Editing a nanobody against a Xanthomonadales RidA family protein

Target, a RidA family protein from Xanthomonadales: MSRHLFLVAALAAMSGCASTALQPERTCFHSMEQLEQDIGFCQAVRSGNTLHVSGVSAGGTMDSAVRSVYARLDEILEANGLSSANVVRETVFATDLDAFIENKSIRREFYGTSLPAASWVQVQRLYLPSYVVEVELTAEYAK

Starting nanobody: DVQLQASGGGSVQAGGSLRLSCVASQNVFSKRMVGWYRQVPGSQRERVALIMFGKPIYAGSVEGRFTISRDNAKNSIYLQMNNLKPEDSAVYYCRARSERIYWGQGTQVTVSS

Backbone model:
């Protein structure tokens, strides 16, 4: 009486078992494609009828940084067929929130009469130490 | 519809000056964000000078050399370009943002060494 000992090599689970059903349609927009790919982000992602805009940052004085950020956000929105009128959510990150608040009229000029939901918060640090403000947006396409 | 007409480009030696003009068919320069962009073939269009909430901002490469101005009575904006450098050579576009975004057709600036 001898029982055979079978060594069963377990094959690794198939790498292709990802579900493809019901995933949202997604499109990545790059402004600086090589840099964004190296870091691992899109400047904006369209998911269905929504555009998610990655935070745009600037350094220097708060006045110049806020002007630069909103000018850049306007360019990104335009490149995606939108304007500030399509923005429904804004989040502001500032290393000096009082300085940002002193410059809020620049932001108001950007939005005009189409006001978003908004949060403004102070943070200790942004991606680069020289950055003083970062703004991210969510926008919606018209039906 | 709104038309933007840019002019004043040309060829100039390094250290020279040019003044660009942009005339709108309607009053679109009195609001929001108006200014100048430039593009070198094969590159993305870049911001040069912008008036936002009554204050100009400039690209770092042109600050102190270029001056943007506005004449609302003439529906016009201008770009005074002093101490021009070969790297300033590009097509310059005016842009106005009100409810919509309007672009001029561009004017060529060529700066020789």
């Amino acid at each position: 009486m001898s029982r055979h000992l079978f060594l069963v090599a377990a094959l690794a689970a198939m790498s292709g078992c990802a579900s493809t059903a019901l995933q949202p349609e997604r499109t990545c927009f790059h402004s600086m494609e090589q840099l964004e790919q190296d870091i691992g982000f899109c400047q904006a992602v369209r998911s269905g009828n929504t555009l998610h805009v990655s935070g745009v940052s600037a350094g220097g004085t708060m006045d110049s940084a806020v002007r630069s950020v909103y000018a850049r956000l306007d360019e990104i929105l335009e490149a995606n067929g939108l304007s500030s009128a399509n923005v429904v959510r804004e989040t502001v990150f500032a290393t000096d929130l009082d300085a940002f608040i002193e410059n809020k009229s620049i932001r108001r000029e950007f939005y005009g009469t189409s006001l978003p939901a908004a949060s403004w918060v102070q943070v200790q640090r942004l991606y680069l130490p020289s950055y003083v403000v970062e703004v991210e947006l969510t926008a919606e396409y018209a039906k | 519809d709104v038309q933007l007409q840019a002019s004043g480009g040309g060829s100039v030696q390094a250290g020279g000056s040019l003044r660009l003009s942009c005339v709108a068919s309607q009053n679109v320069f009195s609001k929001r964000m108006v200014g100048w962009y430039r593009q070198v073939p094969g590159s993305q269009r870049e911001r040069v000078a912008l008036i936002m909430f009554g204050k100009p901002i400039y690209a770092g490469s042109v600050e102190g050399r270029f001056t943007i101005s506005r004449d609302n009575a003439k529906n016009s904006i201008y770009l005074q370009m002093n101490n021009l450098k070969p790297e300033d050579s590009a097509v310059y576009y005016c842009r106005a943002r009100s409810e919509r975004i309007y672009w001029g057709q561009g004017t060529q600036v060529t700066v020789s060494s």

The site was largely helical, with an acidic patch (D74, E75, E78) beside a surface formed by target R67, Y70, I106 and E109. The nanobody met the acids mainly with its framework and CDR3 loop, and the neighboring surface with CDR2. Numbering is sequential along each chain, and all edits are to the nanobody.

Every structure and outcome here was computed, not measured, with each effect judged by scoring a predicted interface. Each variant was made from the reference, the best design up to that point.

1. R32N/R97H replaced two arginines. In CDR1, R32 lay against target E109, while R97 in CDR3 formed a salt bridge with target D74 and a hydrogen bond with S84. The variant was inferior by the score. It could not be placed reliably on the target, so the loss of positive charge near acids is only a possible cause.

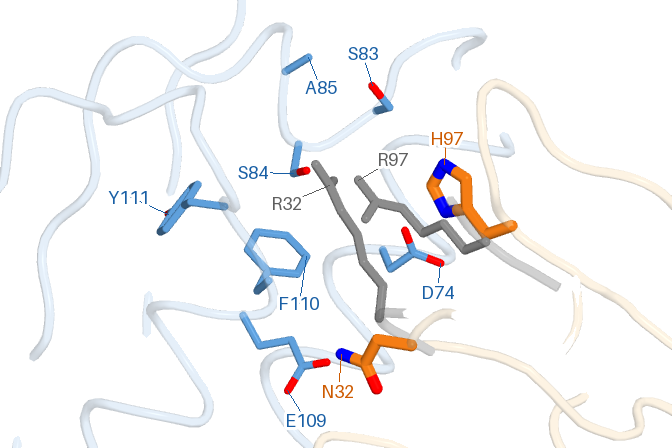
R32N/R97H near target D74, S84 and E109, with old side chains in gray, new ones in orange and target residues in blue. Only one of the repeated predictions is pictured each time, with dashes for its possible hydrogen bonds; the text goes by what most predictions agree on, which may be fewer bonds.

2. L50I/K55R made two conservative changes in CDR2, where L50 grazed target A71 and K55 paired with target D63 while lying against the like-charged R67. Together they were predicted to be damaging. The binding geometry was uncertain, leaving no contacts to explain why.

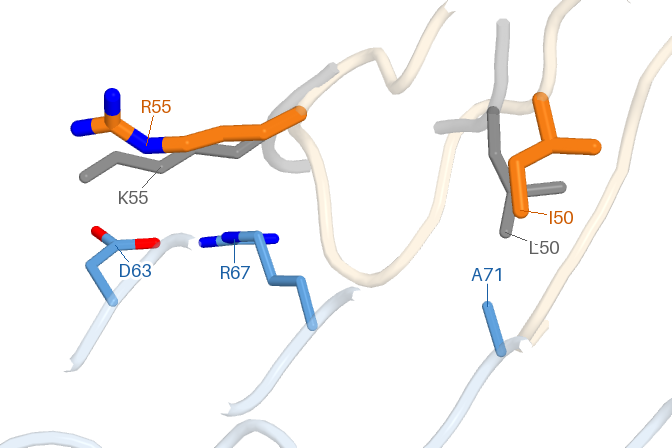
L50I/K55R beside target D63, R67 and A71.

3. F53A removed a CDR2 ring that rested on target S105 and E109. This variant was far superior by the score and became the reference. A53 sat against target I106, and its backbone hydrogen-bonded to E109. The smaller side chain probably let the loop settle closer to the helix.

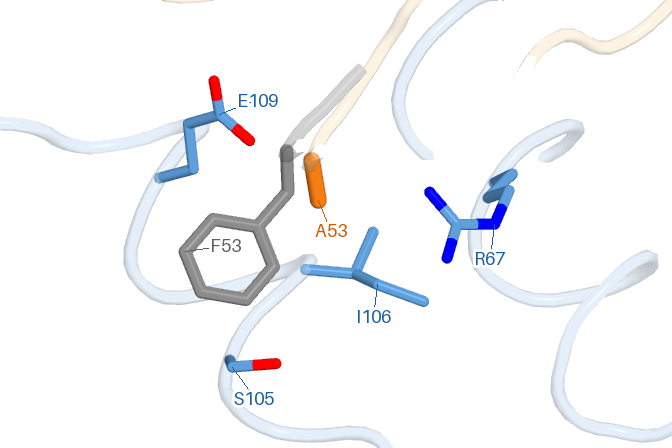
F53A among target R67, S105, I106 and E109.

4. R97Y/I101L altered CDR3. R97 had a salt bridge to target D74 and hydrogen bonds to S84 and the F110 backbone, while I101 touched target E78. The result was inferior by the score. Y97 hydrogen-bonded to target S83 instead, and L101 kept the E78 contact. The lost arginine contacts may have mattered, but neither edit was tested alone.

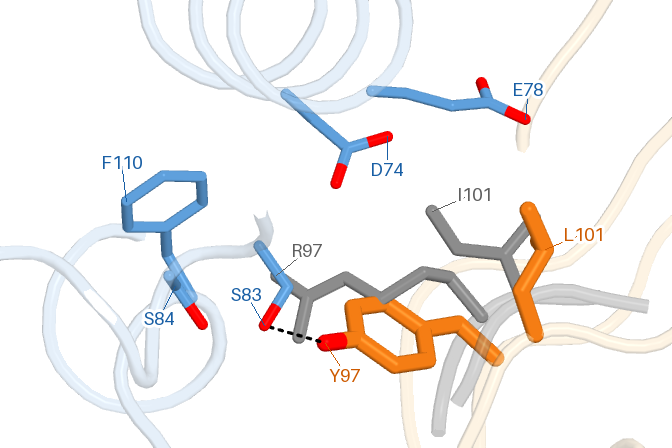
R97Y/I101L with target D74, E78, S83, S84 and F110.

5. I57T/R95I changed I57 in CDR2, which leaned on target R67, and R95 in CDR3, which bridged target D74 and E78. The pair was predicted to be very damaging. T57 still reached R67, but I95 had no lasting contact, and nanobody I101 and W103 lost interactions with E78. Removing a charged partner from the acidic patch was the likelier cause.

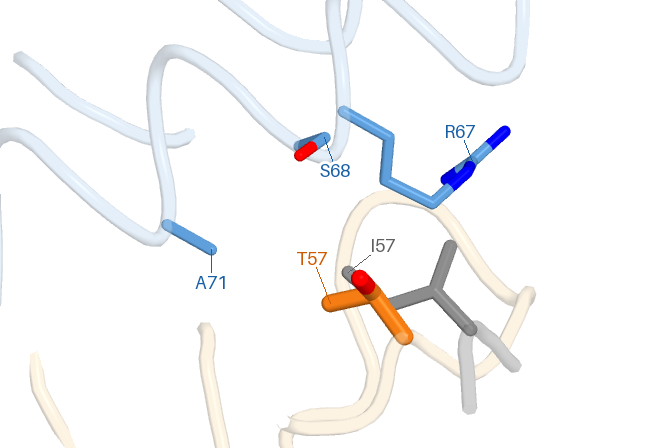
I57T next to target R67, S68 and A71.

6. L50R put a long, charged side chain where leucine had rested on target A71. By the score, it was far inferior. No dependable model of the complex emerged, though arginine may have been hard to accommodate among this reference's other side chains.

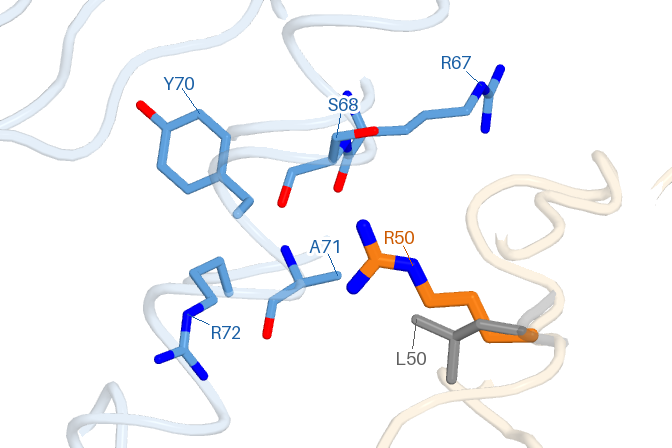
L50R laid onto the earlier design's pose, near target R67, Y70, A71 and R72.

7. R32N/A53F shortened the arginine lying on target E109 and restored the ring at position 53, where alanine contacted target I106 and E109. These edits were predicted to be strongly damaging. The nanobody's placement became uncertain. The result agreed with the earlier preference for alanine, although R32N could have contributed.

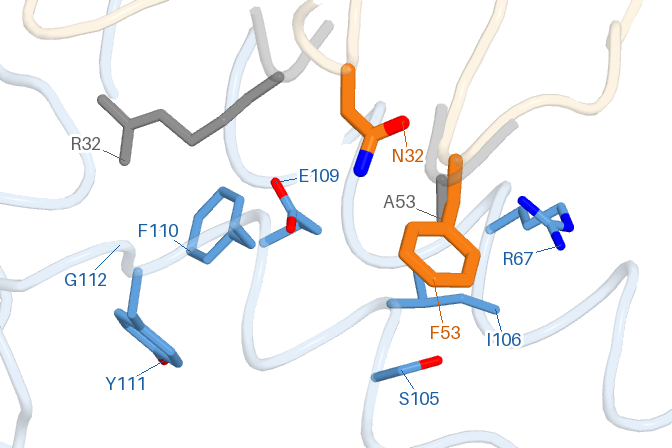
R32N/A53F around target S105, I106, E109 and F110.

8. R95S/R97G removed two CDR3 arginines that both paired with target D74, with R95 also reaching target E78 and R97 reaching target S84 and F110. The variant was far inferior by the score and had no well-defined binding position. Stripping both charges plausibly left the acidic patch short of partners, and glycine may have loosened the loop.

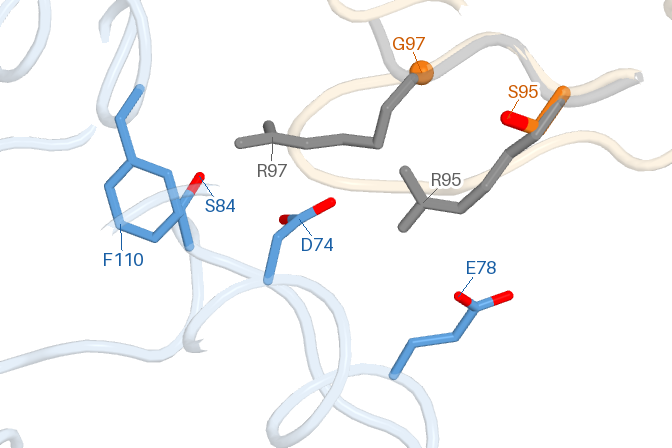
R95S/R97G laid onto the earlier design's pose, with target D74, E78, S84 and F110.

9. M52F/I101V exchanged two hydrophobic residues. M52 in CDR2 touched target I106 and made a backbone hydrogen bond to R67, while I101 lay on target E78. Predicted to be advantageous, the pair was carried forward. F52 kept methionine's contacts and spread across target R67, Y70, E109 and F110, and V101 still met E78. The ring's broader packing probably outweighed the hydrogen bonds lost by nanobody A53 and R97, though this variant did not separate the edits.

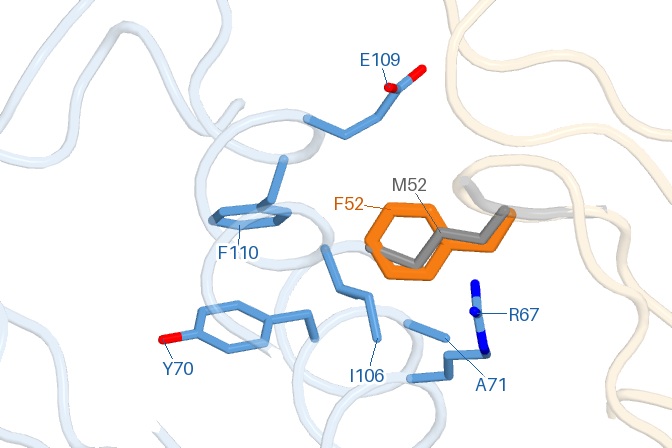
M52F among target R67, Y70, I106, E109 and F110.

10. R32Y/E99Y introduced tyrosines in place of R32, which lay on target E109, and E99 in CDR3, which only brushed target S83. The combination was far inferior by the score. Y32 stayed on E109, Y99 found no consistent partner, and nanobody F52 lost its packing on target E109 and F110. The edits seem to have disturbed the ring's seating.

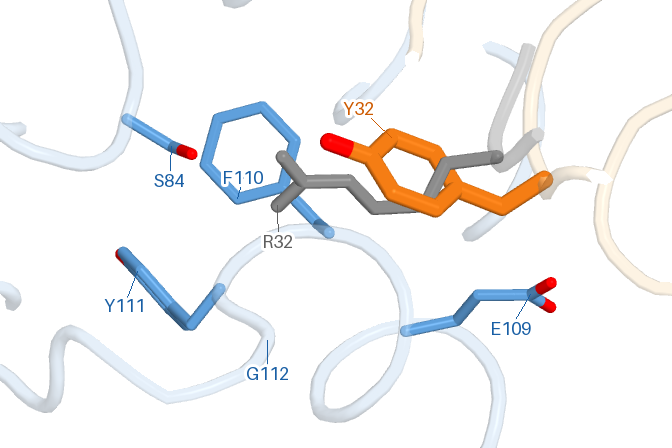
R32Y near target S84, E109, F110 and G112.

11. L50R was made again, now alongside F52 and V101, with the leucine just skimming target A71. It was predicted to be highly damaging. Yet R50 formed salt bridges with target D74 and E75 and hydrogen-bonded to the A71 backbone. Those contacts did not explain the result. One possibility is charge crowding, since nanobody R97 already paired with D74 and R95 was nearby.

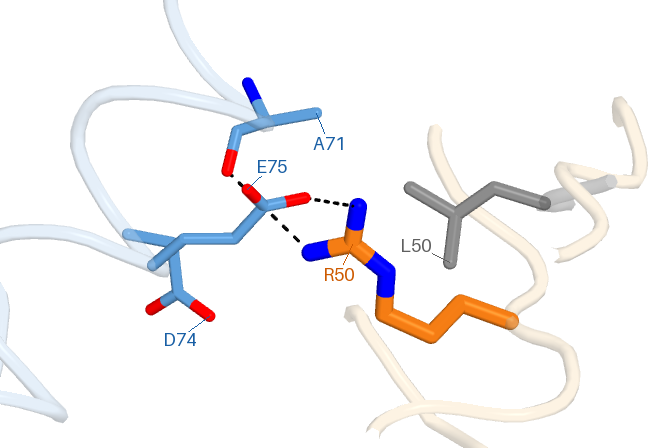
L50R beside target A71, D74 and E75.

12. L50R/R97I replaced both the leucine near target A71 and the arginine that paired with target D74 and touched S83. This variant was superior by the score and became the reference. R50 made the same contacts as in variant 11, while I97 rested on S83 alone. The nanobody shifted, bringing its R32 to the backbone of target E109 and to G112. Only R97I distinguished this variant from the previous one, suggesting that R50 helped once a competing arginine had left D74.

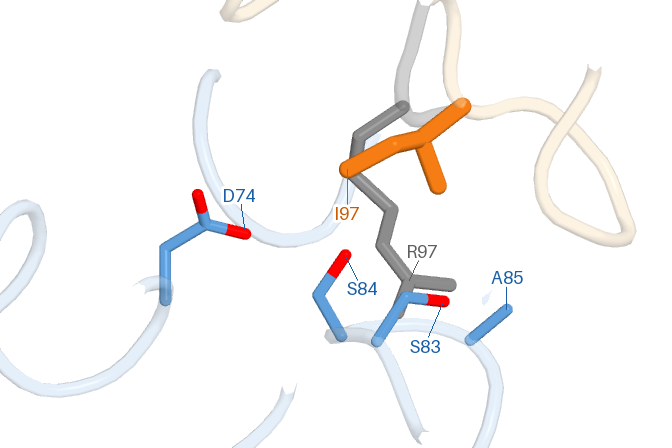
R97I with target D74, S83, S84 and A85, the earlier binder laid onto the variant's pose.

13. R32N/R50L changed R32, which hydrogen-bonded to the backbones of target E109 and F110 and touched G112, and R50, which engaged target A71, D74 and E75. The edits were predicted to be severely damaging. N32 and L50 made only glancing contact with E109 and A71, respectively. Two polar anchors had gone, and either loss could have contributed.

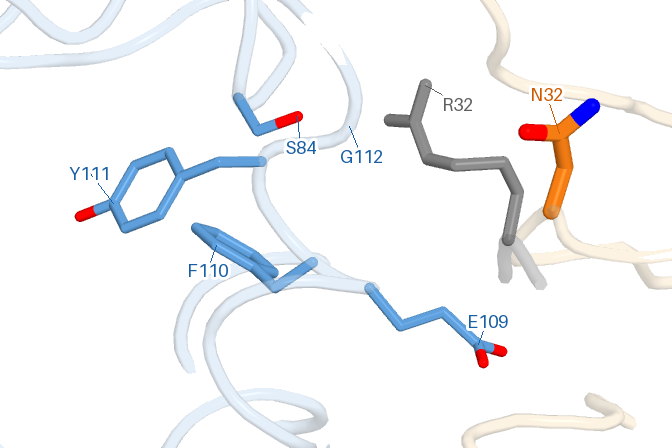
R32N beside target S84, E109, F110 and G112.

14. F52M returned methionine to the spot where the ring covered target R67, Y70, I106, E109 and F110. This single edit left the design far inferior by the score. M52 touched target Y70, A71 and F110 and made a backbone hydrogen bond to R67, but missed I106 and E109. Nanobody R32 also lost its bonds to the target backbone, so the ring likely helped position CDR1 too.

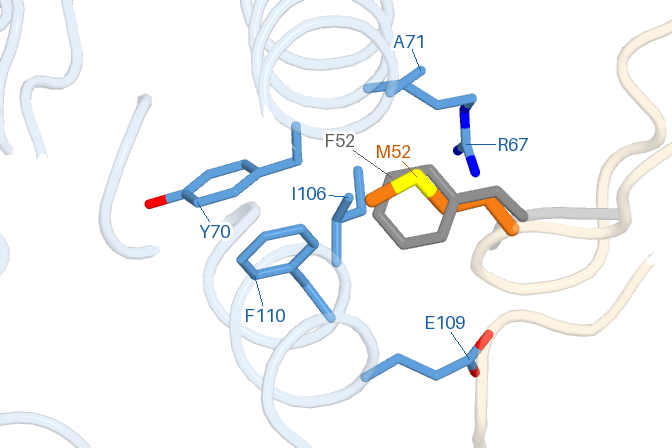
F52M with target R67, Y70, A71, I106, E109 and F110.

15. R32A/R50K trimmed the arginine bonded to the backbones of target E109 and F110, and substituted lysine for the one bridging target D74 and E75. The pair was predicted to be very damaging, and no reliable arrangement was found. Alanine's side chain cannot hydrogen-bond, and lysine lacks arginine's broad, forked tip, but their separate effects remained unknown.

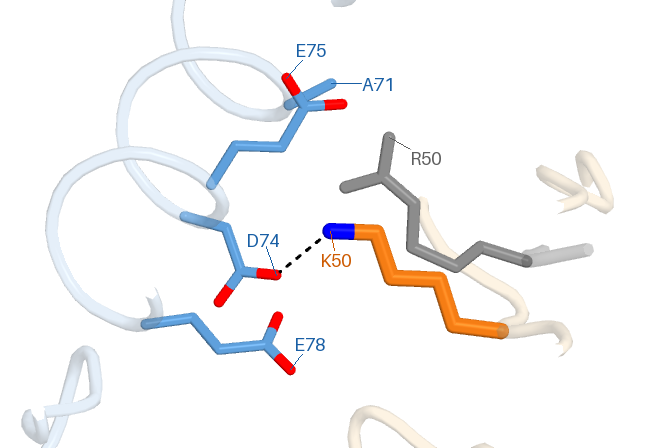
R50K near target A71, D74, E75 and E78.

The best design was variant 12, carrying L50R/M52F/F53A/R97I/I101V. It was far superior to the start by the score, with a confidently predicted interface.

Final nanobody: DVQLQASGGGSVQAGGSLRLSCVASQNVFSKRMVGWYRQVPGSQRERVARIFAGKPIYAGSVEGRFTISRDNAKNSIYLQMNNLKPEDSAVYYCRAISERVYWGQGTQVTVSS

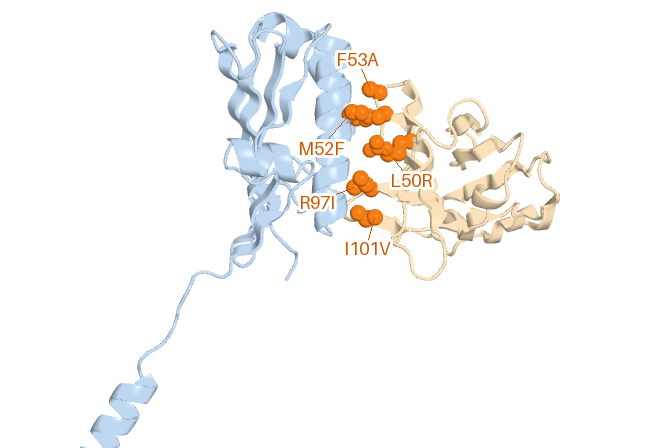
The whole final complex, with the target in pale blue, the nanobody in pale orange and side chains that differ from the start as orange spheres.

For this target, the predictions favored carefully placed positive charge against the acidic patch: nanobody R47, R50 and R95 shared target D74, E75 and E78, supported by nanobody M33 and Y37. In CDR2 they favored an aromatic ring at 52, spanning the surface around target Y70, I106 and F110, next to a small residue at 53. In CDR1, arginine at 32 reached the target backbone. Every variant replacing it was inferior, though each carried a second edit.

The predictions argued against a bulky ring at 53, a return to methionine at 52 and combinations that removed R95. They also argued against simply piling arginines around target D74: R50 was favored only when position 97 gave up its charge for isoleucine.